# Reshaping a nanobody's contacts with a LuxR-type domain

The target, an HTH luxR-type domain-containing protein from Oceanicoccus, reads: MTSIYEASAGLKVLPAAVIQQFQFTEAESVLCLGLVQGKSIDDVADENSQPREILRDQFHNLLVKTGTDNEAKLVTVVLSSAE

Our starting binder, a nanobody, reads: QVQLQESGGGLVQAGGSLRLSCAASEHISNNYYMGWFRQAPGKEREFVAAIKLSDGTTYYADSVKGRFTISRDNAKRTQYLQMSSLKPEDTAVYYCAALGVPTLSGSRSGYTYWGQGTQVTVSS

Predicted structure:
Amino acid sequence: MTSIYEASAGLKVLPAAVIQQFQFTEAESVLCLGLVQGKSIDDVADENSQPREILRDQFHNLLVKTGTDNEAKLVTVVLSSAE
Amino acid sequence: QVQLQESGGGLVQAGGSLRLSCAASEHISNNYYMGWFRQAPGKEREFVAAIKLSDGTTYYADSVKGRFTISRDNAKRTQYLQMSSLKPEDTAVYYCAALGVPTLSGSRSGYTYWGQGTQVTVSS
Repeated sequence: MTSIYEASAGLKVLPAAVIQQFQFTEAESVLCLGLVQGKSIDDVADENSQPREILRDQFHNLLVKTGTDNEAKLVTVVLSSAE
Repeated sequence: QVQLQESGGGLVQAGGSLRLSCAASEHISNNYYMGWFRQAPGKEREFVAAIKLSDGTTYYADSVKGRFTISRDNAKRTQYLQMSSLKPEDTAVYYCAALGVPTLSGSRSGYTYWGQGTQVTVSS
């Protein structure tokens, strides 16, 4: 199956409907997009010159807002919602 | 160019307190964190604390939580790090920093700005 939602590539952009559905802040959306694209939290932190401590807090908020308890489930929920 | 000027470092006995200040030479956009990092000899620079300018949310490294408090006076463009219950392992050069908050529109962080650092030495 070839699509714009390949597992290793993920989404190019996080749909506004997803951001609105889960009430992500802009910084949370940046982290979420990176995770969906297959990047680690450390990768996102390095790319954005951000302390990992701040990203860990944002990751926790993503889990709470999506009702998930780990990264794999978070990514699955977001991709399912993105269609 | 934003210039950050730290002050308040020095020598203090273990258990003591010290307040660091960092003044910015010009206005810093609300899409920044203002923060503190530290570097002890032979160690990597590590995060200490930050405050998000848009909403005042604070963040702390686990090693300082409960002992250090970051605050900011926006009118003076000055942030403060109140350090209490100081330990010898807190000995380091402390750097003030302004860190751009990431955005979706470009994934571009604003530039990171650093102060020159101020020495804090905690004697046992």

We number each chain sequentially, without an antibody numbering scheme. Every structure and change in binding here is computed; nothing is measured.

The site spans helical target residues from Glu26 to Val30, then Asn48, a loop holding Gln50 and Pro51, and a helix bearing Glu53, Ile54, Asp57 and Gln58. The binder's CDR3 reaches from Glu26 to Pro51. Its framework residues Phe37 and Phe47 meet Pro51, while CDR1 and CDR2 meet Ile54. Each trial modifies the best design so far, the parent sequence.

## 1. Binder positions 102 and 105

We begin in CDR3, with valine in place of Pro102 and proline in place of Ser105. Pro102 rests against the target's Val30, Asn48 and Gln50; Ser105 grazes its Glu26.

Against the parent sequence, the variant is predicted to be far worse. No reliable pose emerges. Removing one proline and adding another may reshape the loop.

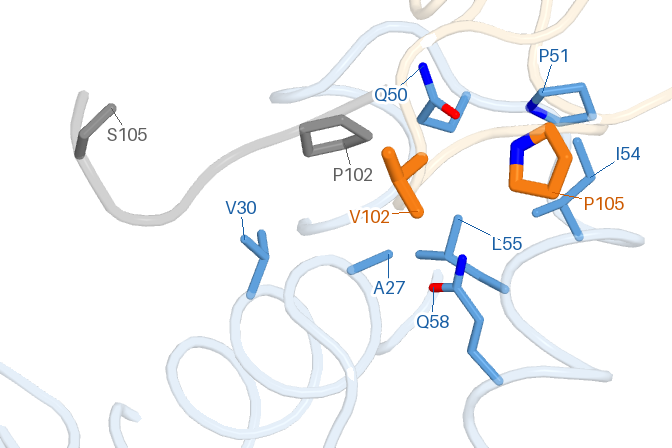
Valine at 102 and proline at 105, overlaid on the parent's pose near target Val30 and Gln50, with old side chains gray, new ones orange and target residues blue. In every panel, a dashed line is a polar contact in that particular model; the text counts only contacts that most of the models share.

## 2. Binder positions 59 and 107

Next comes threonine in place of Tyr59, which lies against target Ile54 and Asp57, and asparagine in place of Ser107, which has no stable contact.

Under these swaps, predicted affinity goes down sharply. The binder cannot be placed with confidence. Threonine may be too short to cover the helix as the ring does.

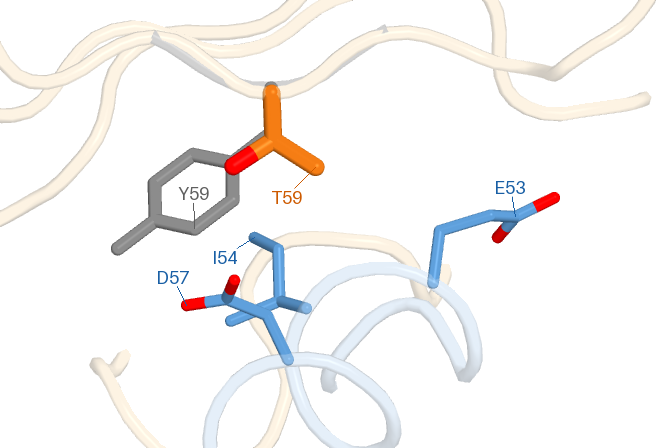
Threonine at 59, overlaid on the parent's pose near target Glu53, Ile54 and Asp57.

## 3. Binder positions 50 and 103

Now we put proline in place of Ala50 and asparagine in place of Thr103. The CDR2 alanine brushes target Ile54, and the CDR3 threonine leans on target Glu26.

Introduced into the binder, these swaps severely compromise predicted affinity. The pose is uncertain. Proline lacks a backbone hydrogen-bond donor and may disturb the local fold.

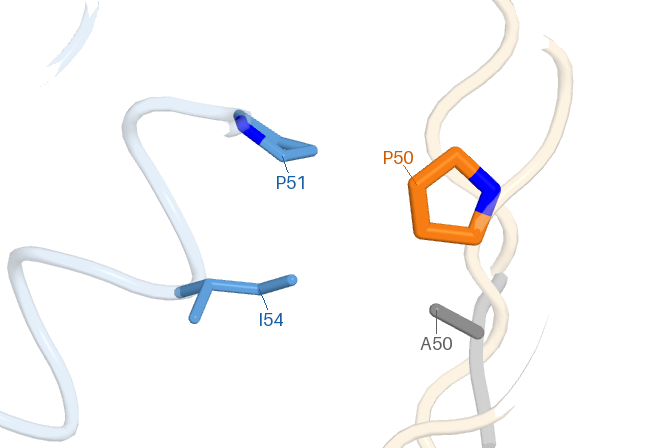
Proline at 50, with target Pro51 and Ile54.

## 4. Binder positions 99 and 109

Here CDR3 takes phenylalanine in place of Leu99, which touches target Pro51, and asparagine in place of Ser109, which skims target Asn48.

Compared with the parent sequence, predicted binding is better, and both swaps carry forward. Phe99 keeps Pro51 and also reaches Ile54, while Asn109 makes no lasting contact. A flat ring spanning these nonpolar side chains plausibly explains the gain, though neither swap is tested alone.

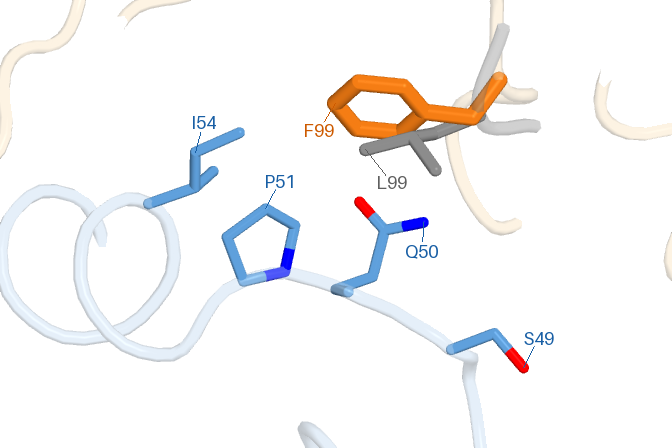
Phenylalanine at 99, with target Gln50, Pro51 and Ile54.

## 5. Binder positions 99 and 101

We try tryptophan in place of Phe99, the ring against target Pro51 and Ile54, and glycine in place of Val101, which grazes target Ala27.

With this pair, predicted affinity falls steeply. No dependable pose is found. Tryptophan may be too large here, and glycine may loosen CDR3.

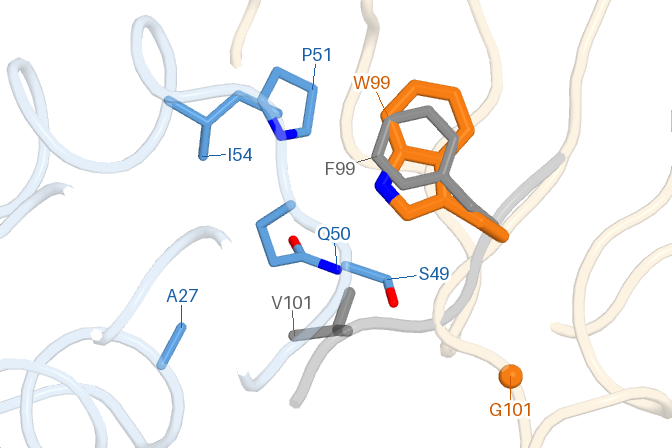
Tryptophan at 99 and glycine at 101, overlaid on the parent's pose near target Ala27, Pro51 and Ile54.

## 6. Binder positions 33 and 108

This trial has glutamine in place of Tyr33 and asparagine in place of Arg108. The CDR1 tyrosine covers target Ile54 and hydrogen-bonds to Gln58; the arginine brushes target Asn48.

These swaps give a predicted affinity that is reduced. Gln33 hydrogen-bonds to target Gln50 instead, Asn108 has no stable contact, and the binder's Phe47 now meets Ile54. The new contacts apparently cannot make up for the lost ring.

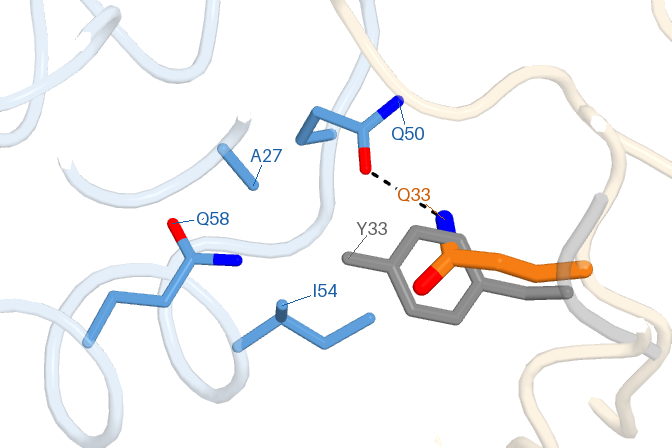
Glutamine at 33, with target Gln50, Ile54 and Gln58.

## 7. Binder positions 59 and 100

Consider phenylalanine in place of Tyr59, beside target Ile54 and Asp57, and glutamine in place of Gly100, whose backbone hydrogen-bonds to target Gln50.

Relative to the parent sequence, the prediction is worse. Both positions keep their contacts, which leaves the loss unexplained. The missing hydroxyl could matter, or the loop may prefer glycine's backbone freedom.

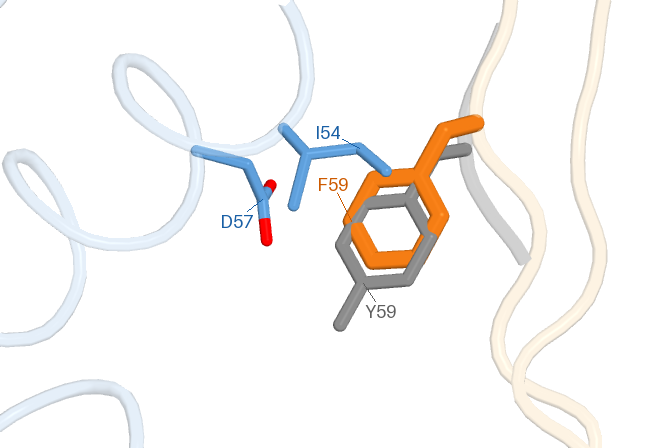
Phenylalanine at 59, with target Ile54 and Asp57.

## 8. Binder positions 102 and 108

We put arginine in place of Pro102, amid target Val30, Asn48 and Gln50, and glutamine in place of Arg108, at the edge of target Asn48.

Under these swaps, computed affinity drops sharply. The complex has no trustworthy pose. A long, charged side chain may be hard to accommodate beside the nonpolar Val30.

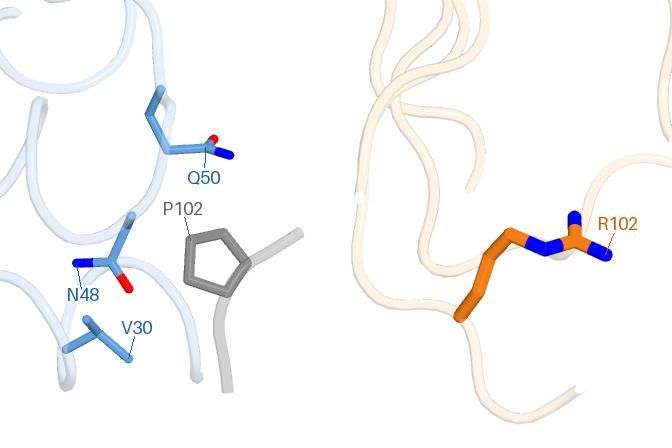
Arginine at 102, overlaid on the parent's pose near target Val30, Asn48 and Gln50.

## 9. Binder positions 99 and 103

Tryptophan in place of Phe99 now comes with leucine in place of Thr103. The old residues meet target Pro51 and Ile54, and target Glu26, respectively.

Together they give a predicted affinity that is compromised. The binder adopts a different pose: Trp99 lies against target Ala72, Val75, Thr76 and Leu79 and hydrogen-bonds to the Ala72 backbone, while Leu103 grazes target Ala9 and Gly10. Neither tryptophan variant holds the original pose, suggesting a size limit at 99.

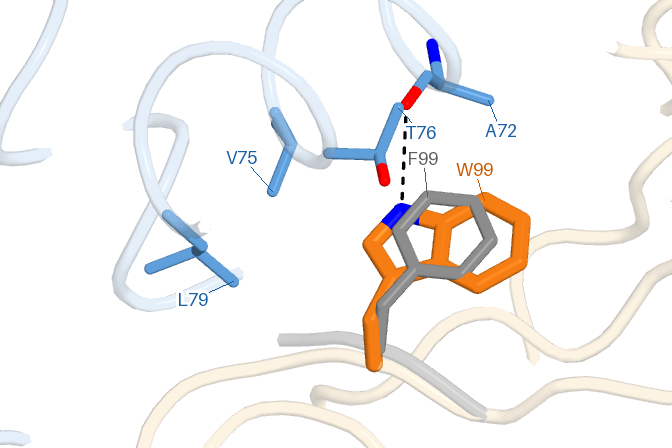
Tryptophan at 99, with the parent overlaid on the variant's pose near target Ala72, Val75, Thr76 and Leu79.

## 10. Binder positions 59 and 99

Now take phenylalanine in place of Tyr59 and alanine in place of Phe99. Both old rings touch target Ile54, with Tyr59 also on Asp57 and Phe99 on Pro51.

Beside the parent sequence, this variant is predicted to bind far worse. The pose changes, putting Phe59 on target Asn61 and Val64, and Ala99 on target Gly67. Phe59 keeps its contacts in trial 7, so the lost bulk at 99 is the likelier cause.

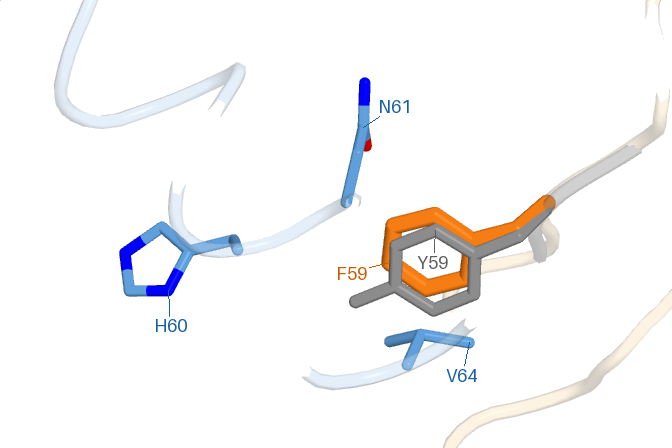
Phenylalanine at 59, with the parent overlaid on the variant's pose near target His60, Asn61 and Val64.

## 11. Binder positions 100 and 103

We place tyrosine in place of Gly100, the backbone partner of target Gln50, and methionine in place of Thr103, next to target Glu26.

With these swaps, expected affinity goes far down. No convincing pose results. As with glutamine earlier, there may be little room for a side chain at 100.

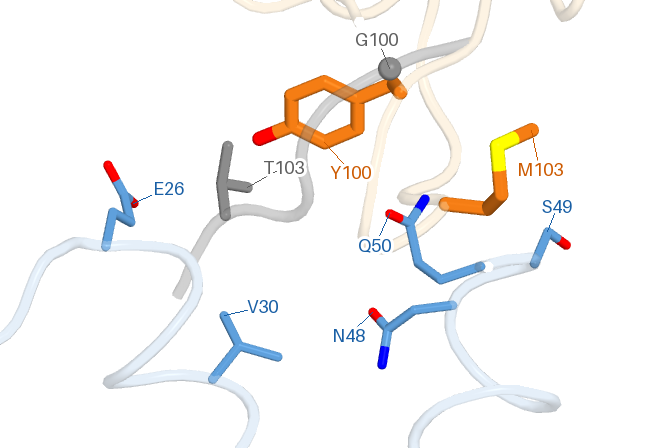
Tyrosine at 100 and methionine at 103, overlaid on the parent's pose near target Glu26, Asn48 and Gln50.

## 12. Binder positions 102 and 108

Here we have leucine in place of Pro102 and leucine in place of Arg108. The proline meets target Val30, Asn48 and Gln50; the arginine skims Asn48.

Introduced into the binder, the pair improves predicted affinity, and both swaps join the parent sequence. Leu102 keeps proline's contacts and adds target Ala27, including a backbone-to-backbone hydrogen bond. Leu108 has no stable contact. Elsewhere, the binder's Gly110 gains a backbone bond with Asn48, while Thr103 eases away from Glu26. Unlike proline, leucine has a backbone NH to donate, which may help the loop settle.

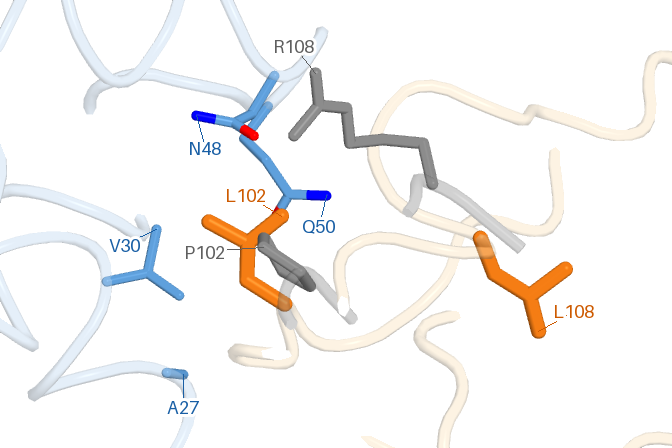
Leucines at 102 and 108, with target Ala27, Val30, Asn48 and Gln50.

## 13. Binder positions 33 and 59

Next is tryptophan in place of Tyr33 and phenylalanine in place of Tyr59. Both tyrosines touch target Ile54, and Tyr59 also meets Asp57.

Against the parent sequence, the prediction is much worse. The binder's placement is unreliable. Both positions remain aromatic, so ring size or the hydroxyls probably matter too.

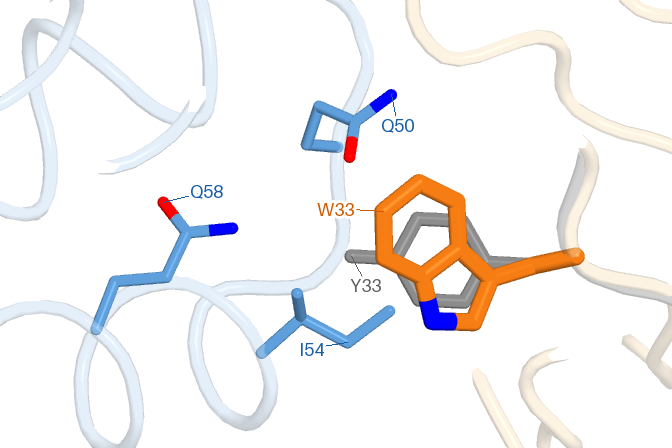
Tryptophan at 33, overlaid on the parent's pose near target Gln50, Ile54 and Gln58.

## 14. Binder positions 102 and 103

We try proline in place of Leu102 and serine in place of Thr103. The leucine meets target Ala27, Val30, Asn48 and Gln50; the threonine brushes target Glu26 and Val30.

Under these swaps, predicted affinity holds roughly steady, and the parent sequence stays. Pro102 loses Ala27 but keeps the rest, and Ser103 rests against Glu26. Serine may compensate, or the gain in trial 12 may owe something to Leu108, so Leu102 cannot take sole credit.

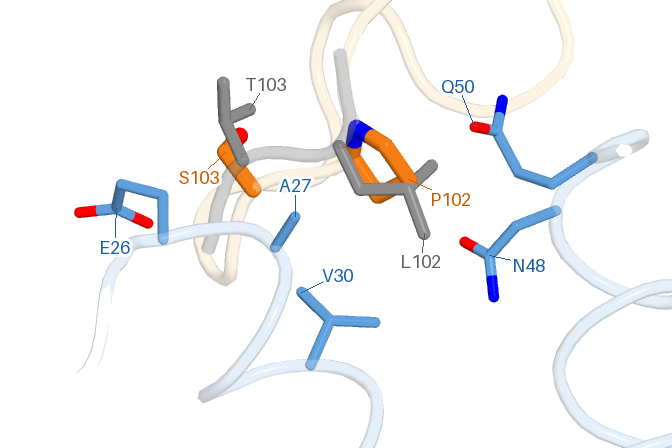
Proline at 102 and serine at 103, with target Glu26, Ala27, Val30 and Gln50.

## 15. Binder positions 104 and 110

Now comes serine in place of Leu104 and serine in place of Gly110. Leu104 covers target Ser29 and Val30, and its backbone hydrogen-bonds to Glu26. Gly110 bonds to the target's Asn48 backbone.

These swaps give a predicted affinity that is badly compromised. Ser104 keeps the backbone bond and adds a hydrogen bond to Glu26, which Thr103 also meets again. But it leaves Ser29 and Val30, and the backbone bonds at 102 and 110 disappear. Extra polar contact apparently cannot repay those losses.

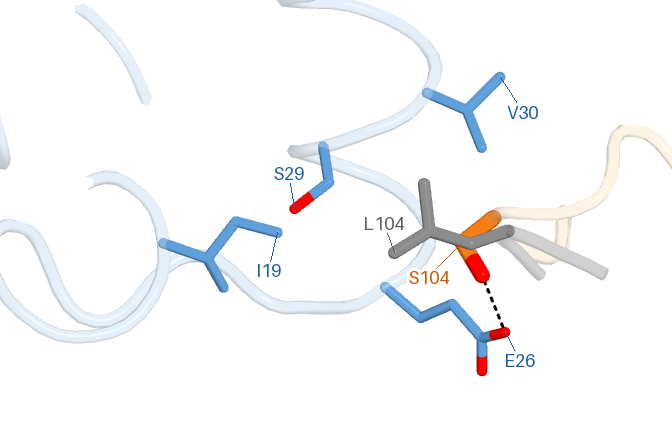
Serine at 104, with target Ile19, Glu26, Ser29 and Val30.

## 16. Binder positions 33 and 103

We put asparagine in place of Tyr33, against target Ile54, and arginine in place of Thr103, lightly touching target Glu26 and Val30.

Compared with the parent sequence, predicted binding is far worse. Arg103 forms a salt bridge with Glu26, but Asn33 only grazes target Gln50 and Ile54, and Leu102 loses its bond to Ala27. The charge pair, which must compete with water, probably cannot offset this.

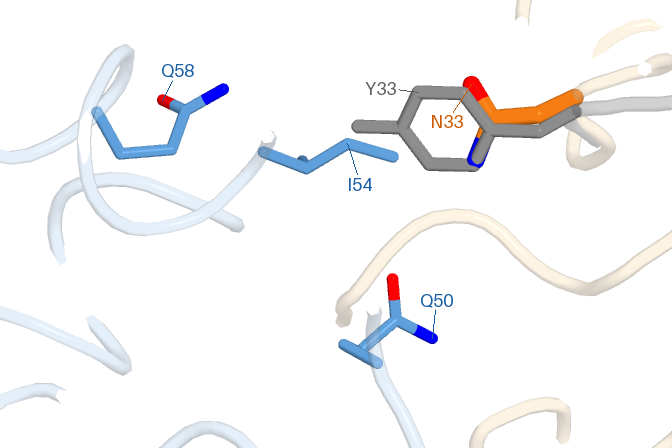
Asparagine at 33, with target Gln50, Ile54 and Gln58.

## 17. Binder positions 33 and 104

This trial uses glycine in place of Tyr33 and isoleucine in place of Leu104. The tyrosine covers target Ile54; the leucine meets target Glu26, Ser29 and Val30.

With this pair, modelled affinity goes down steeply. No credible pose appears. Glycine removes the ring altogether, and isoleucine's branch near the backbone may fit poorly.

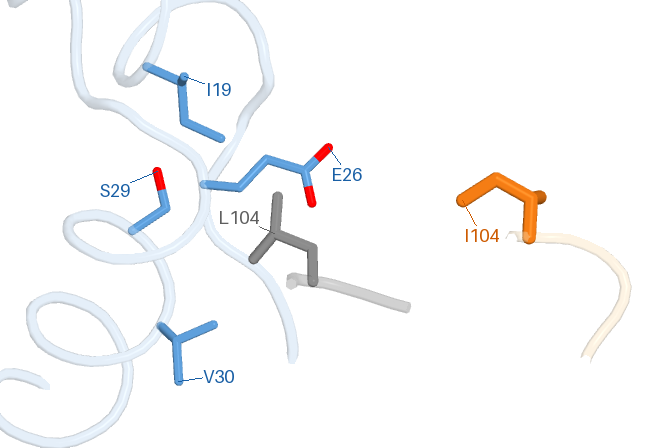
Isoleucine at 104, overlaid on the parent's pose near target Glu26, Ser29 and Val30.

## 18. Binder positions 99 and 110

Consider histidine in place of Phe99, which now spans target Gln50, Pro51 and Ile54, and aspartate in place of Gly110, the backbone partner of target Asn48.

Introduced together, they greatly weaken predicted affinity. The pose is unresolved. Histidine may be too polar for this patch, while aspartate may strain the loop or be repelled by the acidic target.

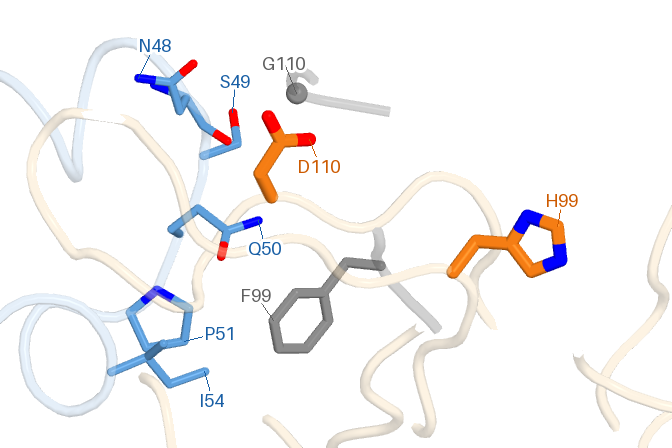
Histidine at 99 and aspartate at 110, overlaid on the parent's pose near target Asn48, Pro51 and Ile54.

## 19. Binder positions 59 and 104

We try valine in place of Tyr59, beside target Ile54 and Asp57, and valine in place of Leu104, which meets target Glu26, Ser29 and Val30.

Against the parent sequence, the prediction is far worse. Val59 keeps tyrosine's partners and adds target Glu53, but Val104 touches only Glu26, and the backbone bonds at 102, 104 and 110 are lost. Valine at 104 seems too short to seat CDR3.

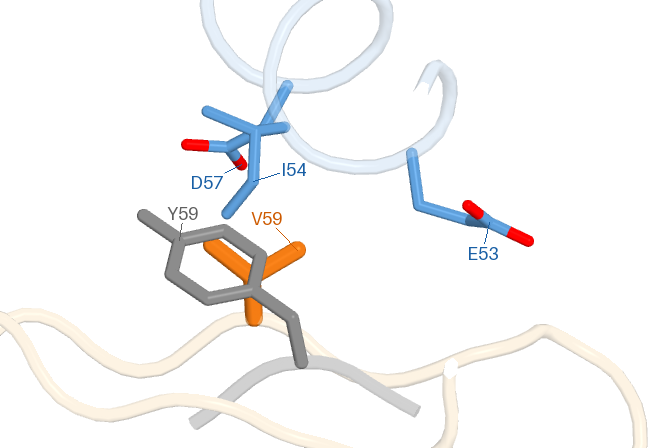
Valine at 59, with target Glu53, Ile54 and Asp57.

## What this target wants from a binder

The best design, from trial 12, reads: QVQLQESGGGLVQAGGSLRLSCAASEHISNNYYMGWFRQAPGKEREFVAAIKLSDGTTYYADSVKGRFTISRDNAKRTQYLQMSSLKPEDTAVYYCAAFGVLTLSGSLNGYTYWGQGTQVTVSS

It carries Phe99, Leu102, Leu108 and Asn109. It is predicted to bind far better than the start, with moderate confidence in the modelled interface.

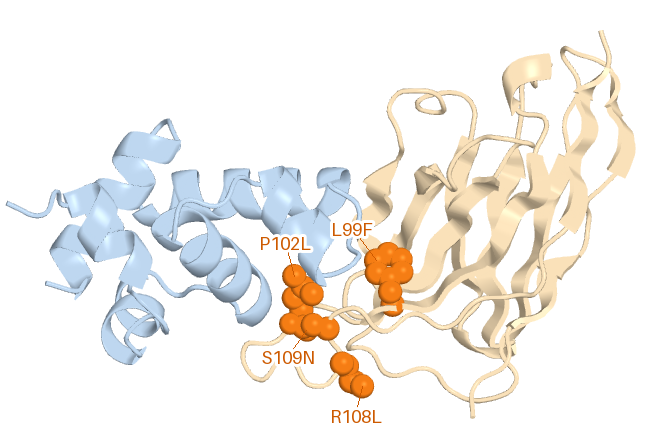
The final complex, with the target pale blue, the binder pale orange and side chains changed from the start as orange spheres.

Because the swaps come in pairs, individual preferences remain inferences. The predictions favor aromatic cover around the target's Pro51 and Ile54: phenylalanine at binder position 99 and tyrosines at 33 and 59, alongside the untested framework residues Phe37 and Phe47.

Around target Val30, they favor leucine at binder position 104 and leucine or proline at 102. They also favor glycines at 100 and 110, whose backbones hydrogen-bond to target Gln50 and Asn48, while the backbones of Leu102 and Leu104 engage target Ala27 and Glu26. Leu108 and Asn109 have no stable contacts, and their roles remain unclear.

The predictions discourage tryptophan, alanine or histidine at 99, arginine or valine at 102, new prolines, and replacing the tyrosines, those glycines or Leu104. Above all, they disfavor giving up close nonpolar contact and backbone pairing for an extra side-chain hydrogen bond or salt bridge.